An antibody against subunit F of the Thermoplasmatales A1AO H+ ATPase must cover hydrophobic side chains on helices and loops while finding partners for the charges and backbone groups beside them. Every structure and binding outcome here comes from computation, not experiment.

Target sequence: MNNICVIGERELITGFKLIGIGDAFEFKDKNDVLRIFNAKKYKYIFLSQSTERYFNENELNILKSSIDPLVIFVPMPGISEEESVFELAKRILGIDIGD

Starting Fv: VH: QVQLQQSGADLVRPGASVKLSCTASGFSISSSLFHWVKQRPEQGLEWIGRIVLKFDIFKYAPKFQDKATLTADTSSNTAYLQLSSLTSEDTAVYYCGRLWSPKSWGQGTTLTVSS VL: DIVMTQSQKLMSTSVGDRVSITCKASQIDDDTVAWYQQKPGQSPKPLIYLASNRHTGVPDRFTGSGSGTDFTLTINNVQSDDLADYFCLQLGPGTATFGAGTKLELK

Folding the sequences together gives this model.
């Protein structure tokens, strides 16, 4: 069941792919996000918080207020911080994929 | 301590079905990524499928799509591999585990299909 | 589905040598390749994840490399304890596929 998609950095999408979520897209353009959102294909869209700066206030209000799909903005570590794919899966999805 | 305990060796007849078990301790299967792997002598390792209960994800290798069924029981913290229409090709050791962790592989269950 | 080809089924080497075991994916991969070691009578042991990352407790003489379709496990300063089968695995969001394995033996 393809209820979930993820859009963001390579590290974020890799974590989702490893647990079996194939609708995982590297962020390139805000219009791709809006197209996916408006298609109403997914129940949950996990979107990297770093993408917020590309949307205007009206677009952000639409994304943040939506309940179907529910858009979840995911904080990612800064450049000087490290997070393994195992830690990311636990933090974002609550899934233990091993060490 | 994380541990996976698999059911004991089983001897079954062709055409039957069998259900192999894998019980976790030290972590919850409801929030884990689980895999099943088949190994025949000199045939190497074959990935059967994965289960992620939290997201209702069940993925199977095409070879096992009509052979294997992955289920789980969260109340007993146990994952199951059901194999149907058994043939001699199903004679193998079956492993369960969280593939990425050295300490999260079960000991293996030997299944023998013989008339 | 991705096919993982390990072209060498058997490799003979000596203690102290450097050995490279290769694995070729049938399609370009997102570096989700892992390497496993299996000794007789034992469960497989993970060595490398995401093409180049060593698992905890794996000696630094084991090195994973490669990207795209070509992946390599290199064992520097081979020890007698390294006698085992070695498998690559591509672990994607859909399915996963093991290579057929490479047996490493000492001369």
């Amino acid at each position: 069941m393809n209820n979930i998609c993820v859009i963001g950095e390579r590290e974020l999408i890799t974590g989702f792919k490893l647990i079996g979520i194939g609708d995982a897209f590297e962020f390139k353009d805000k219009n791709d996000v809006l197209r996916i959102f408006n298609a109403k294909k997914y129940k949950y869209i996990f979107l990297s918080q770093s993408t917020e700066r590309y949307f205007n206030e009206n677009e952000l209000n639409i994304l943040k207020s939506s309940i179907d799909p529910l858009v979840i903005f995911v904080p990612m570590p800064g450049i000087s911080e490290e997070e393994s794919v195992f830690e990311l899966a636990k933090r974002i999805l609550g899934i233990d994929i091993g060490d | 301590q994380v541990q996976l305990q698999q059911s004991g060796a089983d001897l079954v007849r062709p055409g039957a079905s069998v259900k192999l078990s894998c019980t976790a301790s030290g972590f919850s299967i409801s929030s884990s990524l689980f895999h099943w792997v088949k190994q025949r002598p000199e045939q190497g390792l074959e990935w059967i499928g994965r289960i992620v209960l939290k997201f209702d994800i069940f993925k199977y290798a095409p070879k096992f799509q009509d052979k294997a069924t992955l289920t789980a029981d969260t109340s007993s913290n146990t994952a199951y591999l059901q194999l149907s229409s058994l043939t001699s090709e199903d004679t193998a050791v079956y492993y369960c585990g969280r593939l990425w962790s050295p300490k999260s592989w079960g000991q293996g269950t030997t299944l023998t299909v013989s008339s | 589905d991705i096919v993982m080809t390990q072209s060498q089924k058997l490799m003979s080497t000596s203690v102290g040598d450097r050995v490279s075991i290769t694995c070729k994916a049938s399609q370009i991969d997102d570096d989700t390749v892992a390497w496993y070691q299996q000794k007789p009578g034992q469960s497989p042991k993970p060595l490398i994840y995401l093409a180049s990352n060593r698992h905890t407790g794996v000696p630094d003489r084991f090195t994973g490399s490669g990207s795209g379709t070509d992946f390599t496990l290199t064992i520097n300063n081979v020890q007698s304890d390294d006698l085992a089968d070695y498998f690559c695995l591509q672990l994607g969001p859909g399915t996963a596929t093991f290579g057929a394995g490479t047996k490493l033996e000492l001369k």

The prefixes H: and L: mark the antibody's heavy and light chains, and target residues have no prefix. Numbering runs sequentially along each chain.

The first substitution is H:p.Phe55Leu, in CDR-H2, where phenylalanine lies against Ile4, Ile19, Leu93 and Ile95. The predicted effect is a tighter hold on the target, and the substitution is kept. Leucine retains only Ile95, and H:Leu33 loses Ile19, so the contacts do not explain the gain.

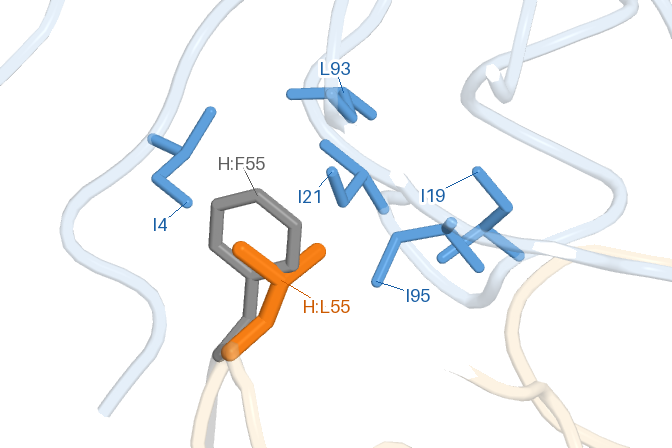
H:p.Phe55Leu near Ile4, Ile19, Leu93 and Ile95, with the old side chain gray, the new one orange and target residues blue. Only one of the repeated predictions is pictured each time, with dashes for its possible hydrogen bonds; the text follows the consensus of the predictions, so the two can differ.

H:p.Arg50Leu replaces a CDR-H2 arginine that rests on Gly20. Of the two, the best design so far is by a wide margin the better predicted binder. The variant cannot be placed reliably on the target; arginine's reach or polarity may be needed here.

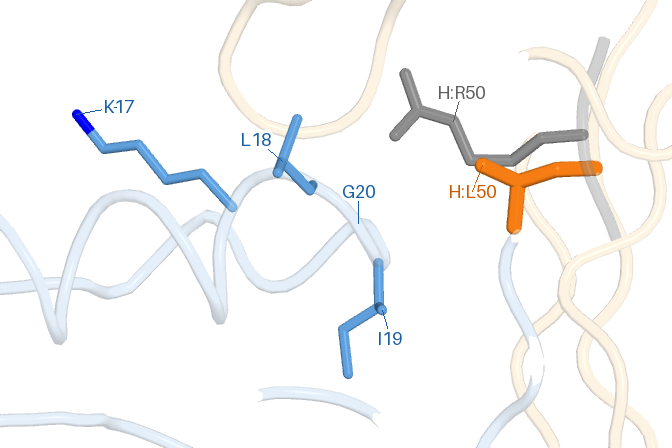
H:p.Arg50Leu beside Lys17, Leu18, Ile19 and Gly20.

L:p.Tyr49Phe + L:p.Leu50Ser alters a framework tyrosine touching Val85 and Phe86 and a CDR-L2 leucine touching Thr14 and Val85. The pair is predicted to impair binding. Phenylalanine keeps both partners, but serine makes no lasting contact, and L:Thr32 loses Leu18. Lost hydrophobic cover is a likely cause, though neither substitution is isolated.

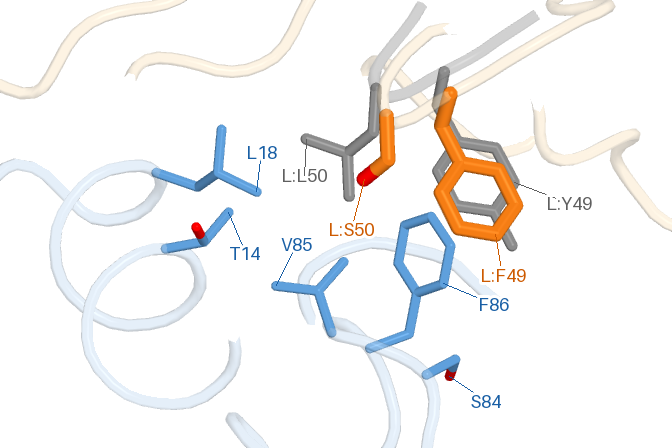
L:p.Tyr49Phe + L:p.Leu50Ser near Thr14, Val85 and Phe86.

L:p.Tyr49Val + L:p.Pro93Ile changes the same tyrosine and a CDR-L3 proline lying against Lys17, Gly20 and Gly22. Following these substitutions, the modelled complex shows impaired binding. Valine reaches only Phe86 and isoleucine only Gly22. These losses apparently outweigh new contacts from H:Leu33 and H:Arg50 to Ile19.

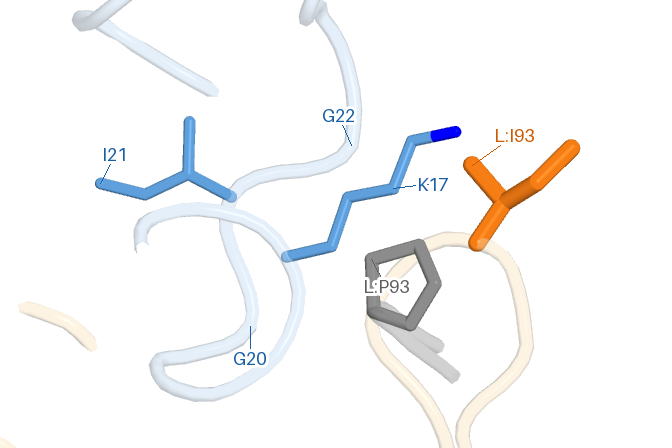
L:p.Pro93Ile beside Lys17, Gly20 and Gly22.

L:p.Pro93Leu replaces that proline alone. With it in place, the antibody is predicted to underperform the best design so far. Leucine merely grazes Gly22, and although the heavy chain gains contacts with Ile19 and Gly20, L:Thr32 loses Leu18 and L:Tyr49 loses Val85. Proline's compact ring probably fits this glycine-rich loop better than a protruding side chain.

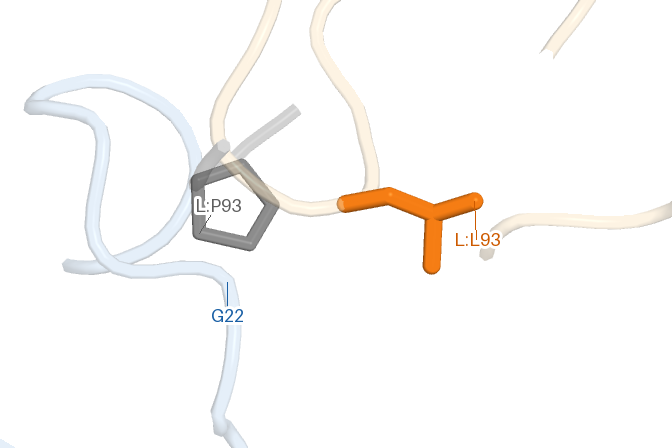
L:p.Pro93Leu near Gly22, with the old binder superimposed on the new pose.

H:p.Ser31Leu + L:p.Leu91Val changes a CDR-H1 serine, hydrogen-bonded backbone to backbone with Asp96, and a CDR-L3 leucine touching Leu18. The computed hold is tighter, and both substitutions are carried forward. Both contacts persist, while H:Leu33 gains Ile19, H:Asp56 gains Met1 and H:Ile57 gains Ile21. The interface may settle differently, but neither substitution can be credited alone.

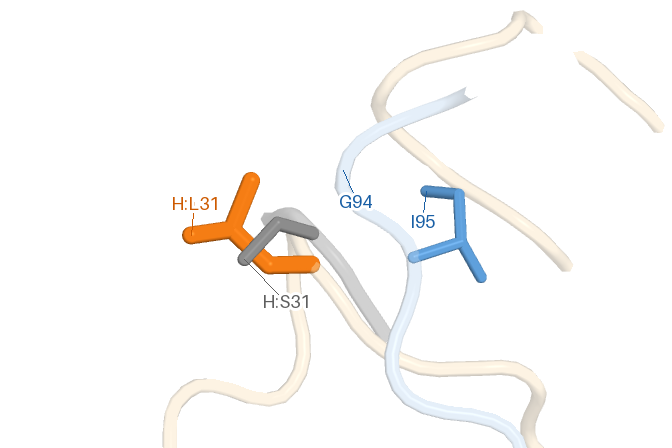
H:p.Ser31Leu near Gly94 and Ile95.

H:p.Trp100Ile replaces a CDR-H3 tryptophan that contacts Leu18 and Phe86 and shares a backbone hydrogen bond with Asp99. Between this variant and the best design so far, the latter is the better predicted binder. Isoleucine keeps only Phe86, although H:Ser101 gains Gly98. It is probably too short to bridge the two hydrophobic partners.

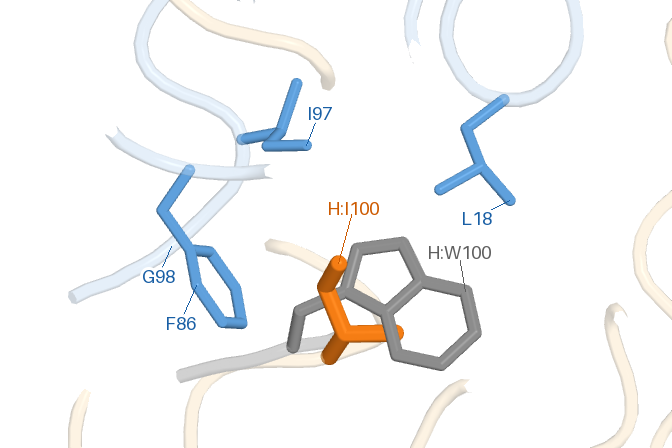
H:p.Trp100Ile beside Leu18 and Phe86.

H:p.Leu31Asn revisits the position whose backbone bonds with Asp96. It is expected to make little difference to binding, and leucine stays. The bond survives, suggesting that the backbone matters more than the side chain. The contacts gained earlier with Ile19, Met1 and Ile21 disappear, perhaps offset by a hydrogen bond from L:His55 to Asp99.

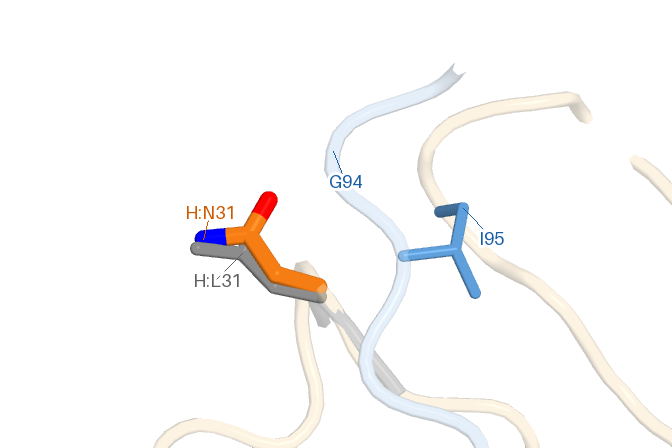
H:p.Leu31Asn near Gly94 and Ile95.

H:p.Ser32Asn + H:p.Val52Ile enlarges a CDR-H1 serine that brushes Ile95 and Asp96 and a CDR-H2 valine resting on Ile95. After this change, the modelled complex shows greatly impaired binding. Asparagine lies against Asp96, isoleucine adds Ile19, and H:Asp56 loses Met1. Crowding at either position could be responsible.

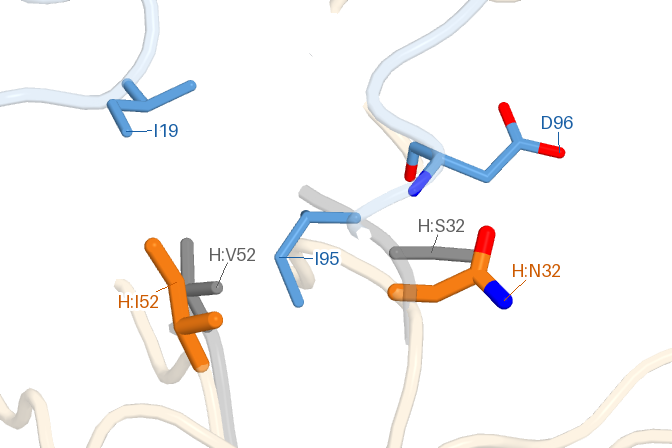
H:p.Ser32Asn + H:p.Val52Ile around Ile19, Ile95 and Asp96.

H:p.Leu55Val + L:p.Asp30Pro changes the leucine on Ile95 and a CDR-L1 aspartate that forms a salt bridge with Lys17. With both in place, the antibody is expected to underperform the best design so far. Valine keeps Ile95 and adds Ile4, but proline finds no steady partner. The lost salt bridge is a plausible cause, though it is not tested alone.

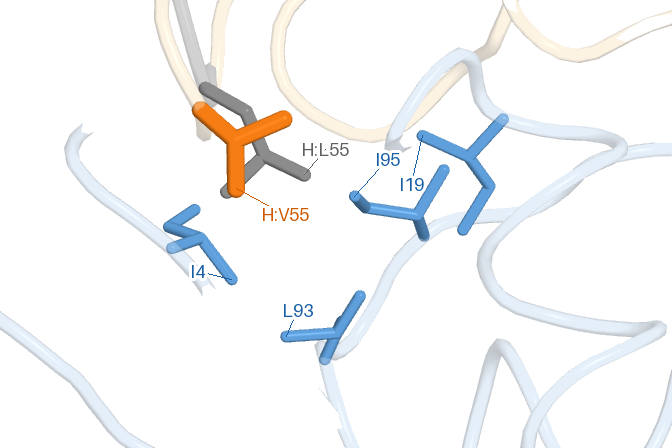
H:p.Leu55Val near Ile4, Ile19, Leu93 and Ile95.

L:p.Leu50Thr replaces the CDR-L2 leucine, which now rests on Val85. The predicted effect is a looser hold. Threonine only skims Thr14, and the heavy-chain contacts with Met1 and Ile21 are lost. Like serine, it is probably too small and polar to cover Val85.

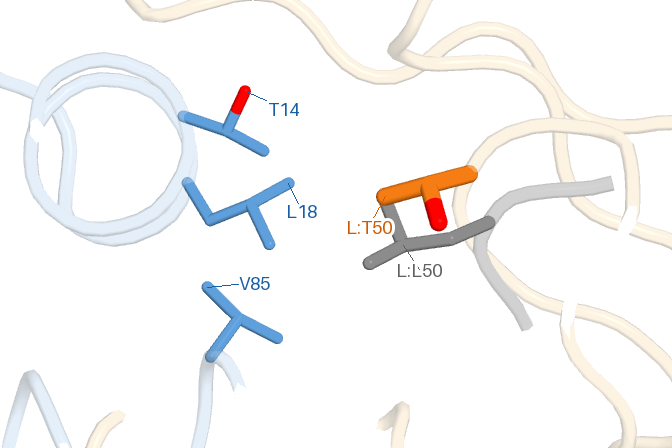
L:p.Leu50Thr near Thr14, Leu18 and Val85.

H:p.Leu33Trp changes a CDR-H1 leucine that touches Ile19 and Ile97 and shares a backbone hydrogen bond with Asp96. Of the two designs, the best so far is much the better predicted binder. Tryptophan keeps those contacts, touches Leu18 and bonds to its backbone, but H:Arg50 loses Gly20 and H:Trp100 loses its bond to Asp99. The bulky ring seems to gain contacts at its neighbours' expense.

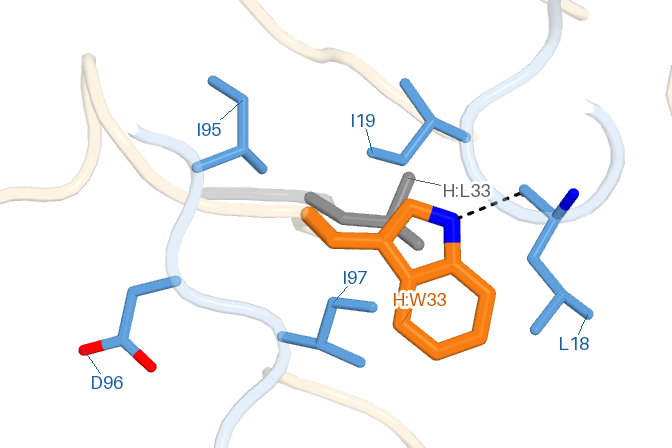
H:p.Leu33Trp among Leu18, Ile19, Asp96 and Ile97.

H:p.Trp100Phe returns to the tryptophan that meets Leu18, Phe86 and Asp99. The substitution is predicted to improve binding and is kept. Phenylalanine preserves these contacts, and L:His55 gains a hydrogen bond to the Asp99 backbone, while H:Asp56 loses Met1. The smaller ring probably spans the gap that isoleucine cannot, yet fits more easily than tryptophan.

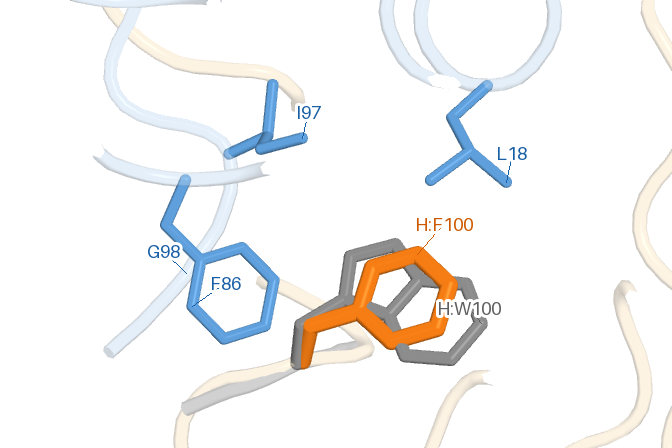
H:p.Trp100Phe beside Leu18 and Phe86.

L:p.Gly92Asn adds a side chain to a CDR-L3 glycine that scarcely reaches Lys17. Following it, computed binding is essentially unchanged, and glycine stays. Asparagine also only grazes Lys17, which may explain the tolerance. New contacts from L:Tyr49 to Val85 and L:Pro93 to Ile21 bring no evident benefit.

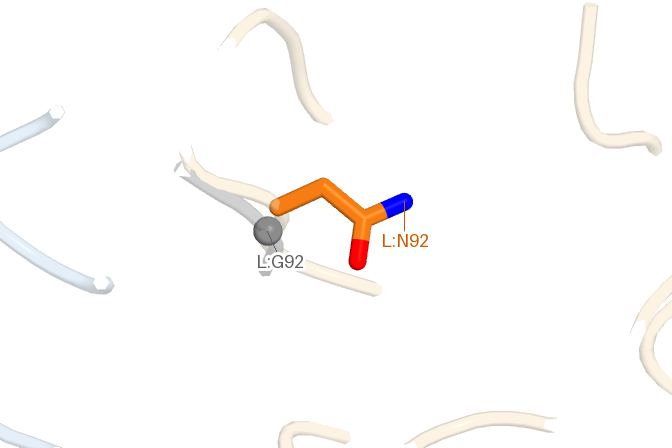
L:p.Gly92Asn, with no target residue close enough to be drawn.

H:p.Ser32Trp replaces the serine that lightly touches Ile95 and Asp96. With tryptophan in place, predicted binding falls far below that of the best design so far. The ring lies against Asp96, while H:Val52 loses Ile19 and L:His55 loses its bond to Asp99. Together with the earlier asparagine variant, this suggests room for only a small residue.

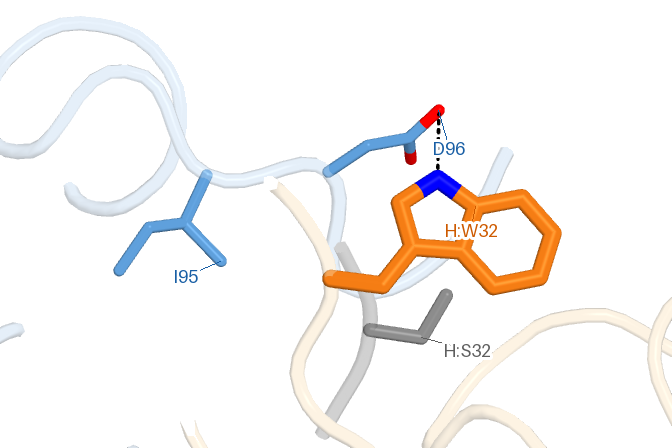
H:p.Ser32Trp beside Ile95 and Asp96.

The best design overall carries H:p.Ser31Leu + H:p.Phe55Leu + H:p.Trp100Phe + L:p.Leu91Val. It is predicted to bind far better than the starting Fv, and its interface is modelled with confidence.

Final Fv: VH: QVQLQQSGADLVRPGASVKLSCTASGFSISLSLFHWVKQRPEQGLEWIGRIVLKLDIFKYAPKFQDKATLTADTSSNTAYLQLSSLTSEDTAVYYCGRLFSPKSWGQGTTLTVSS VL: DIVMTQSQKLMSTSVGDRVSITCKASQIDDDTVAWYQQKPGQSPKPLIYLASNRHTGVPDRFTGSGSGTDFTLTINNVQSDDLADYFCLQVGPGTATFGAGTKLELK

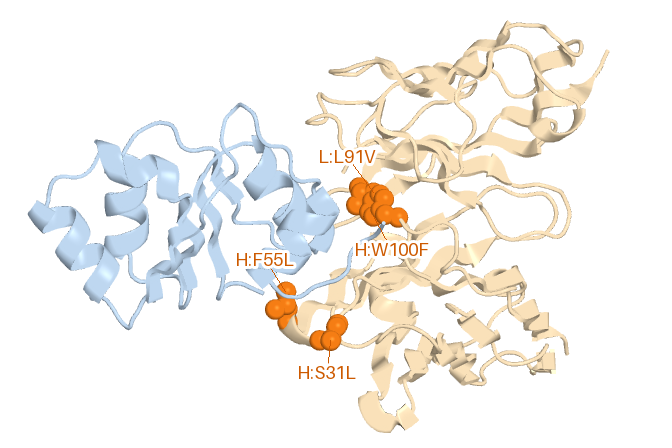
The final complex, with the target pale blue, the antibody pale orange and side chains that differ from the start as orange spheres.

The predictions favor hydrophobic side chains of well-matched size: H:Phe100 across Leu18 and Phe86, H:Leu33 on Ile19 and Ile97, H:Leu55 on Ile95, and L:Leu50 on Thr14 and Val85. L:Val91 and H:Val52 add cover on Leu18 and Ile19, respectively, though their separate contributions are unknown. The loop around Gly20 is best served by L:Pro93 and H:Arg50.

Around this core, the favored design pairs L:Asp30 with Lys17, L:Asp31 with Arg10 and H:Arg98 with Asp96, and keeps backbone hydrogen bonds to Asp96 and Asp99. H:31 and L:92 both tolerate asparagine. The predictions argue against bulk at H:32 or H:33, small polar residues at L:50, isoleucine at H:100, and leucine at H:50 or L:93. Against this target, added contact seems to count for less than a fit that leaves neighbouring interactions intact.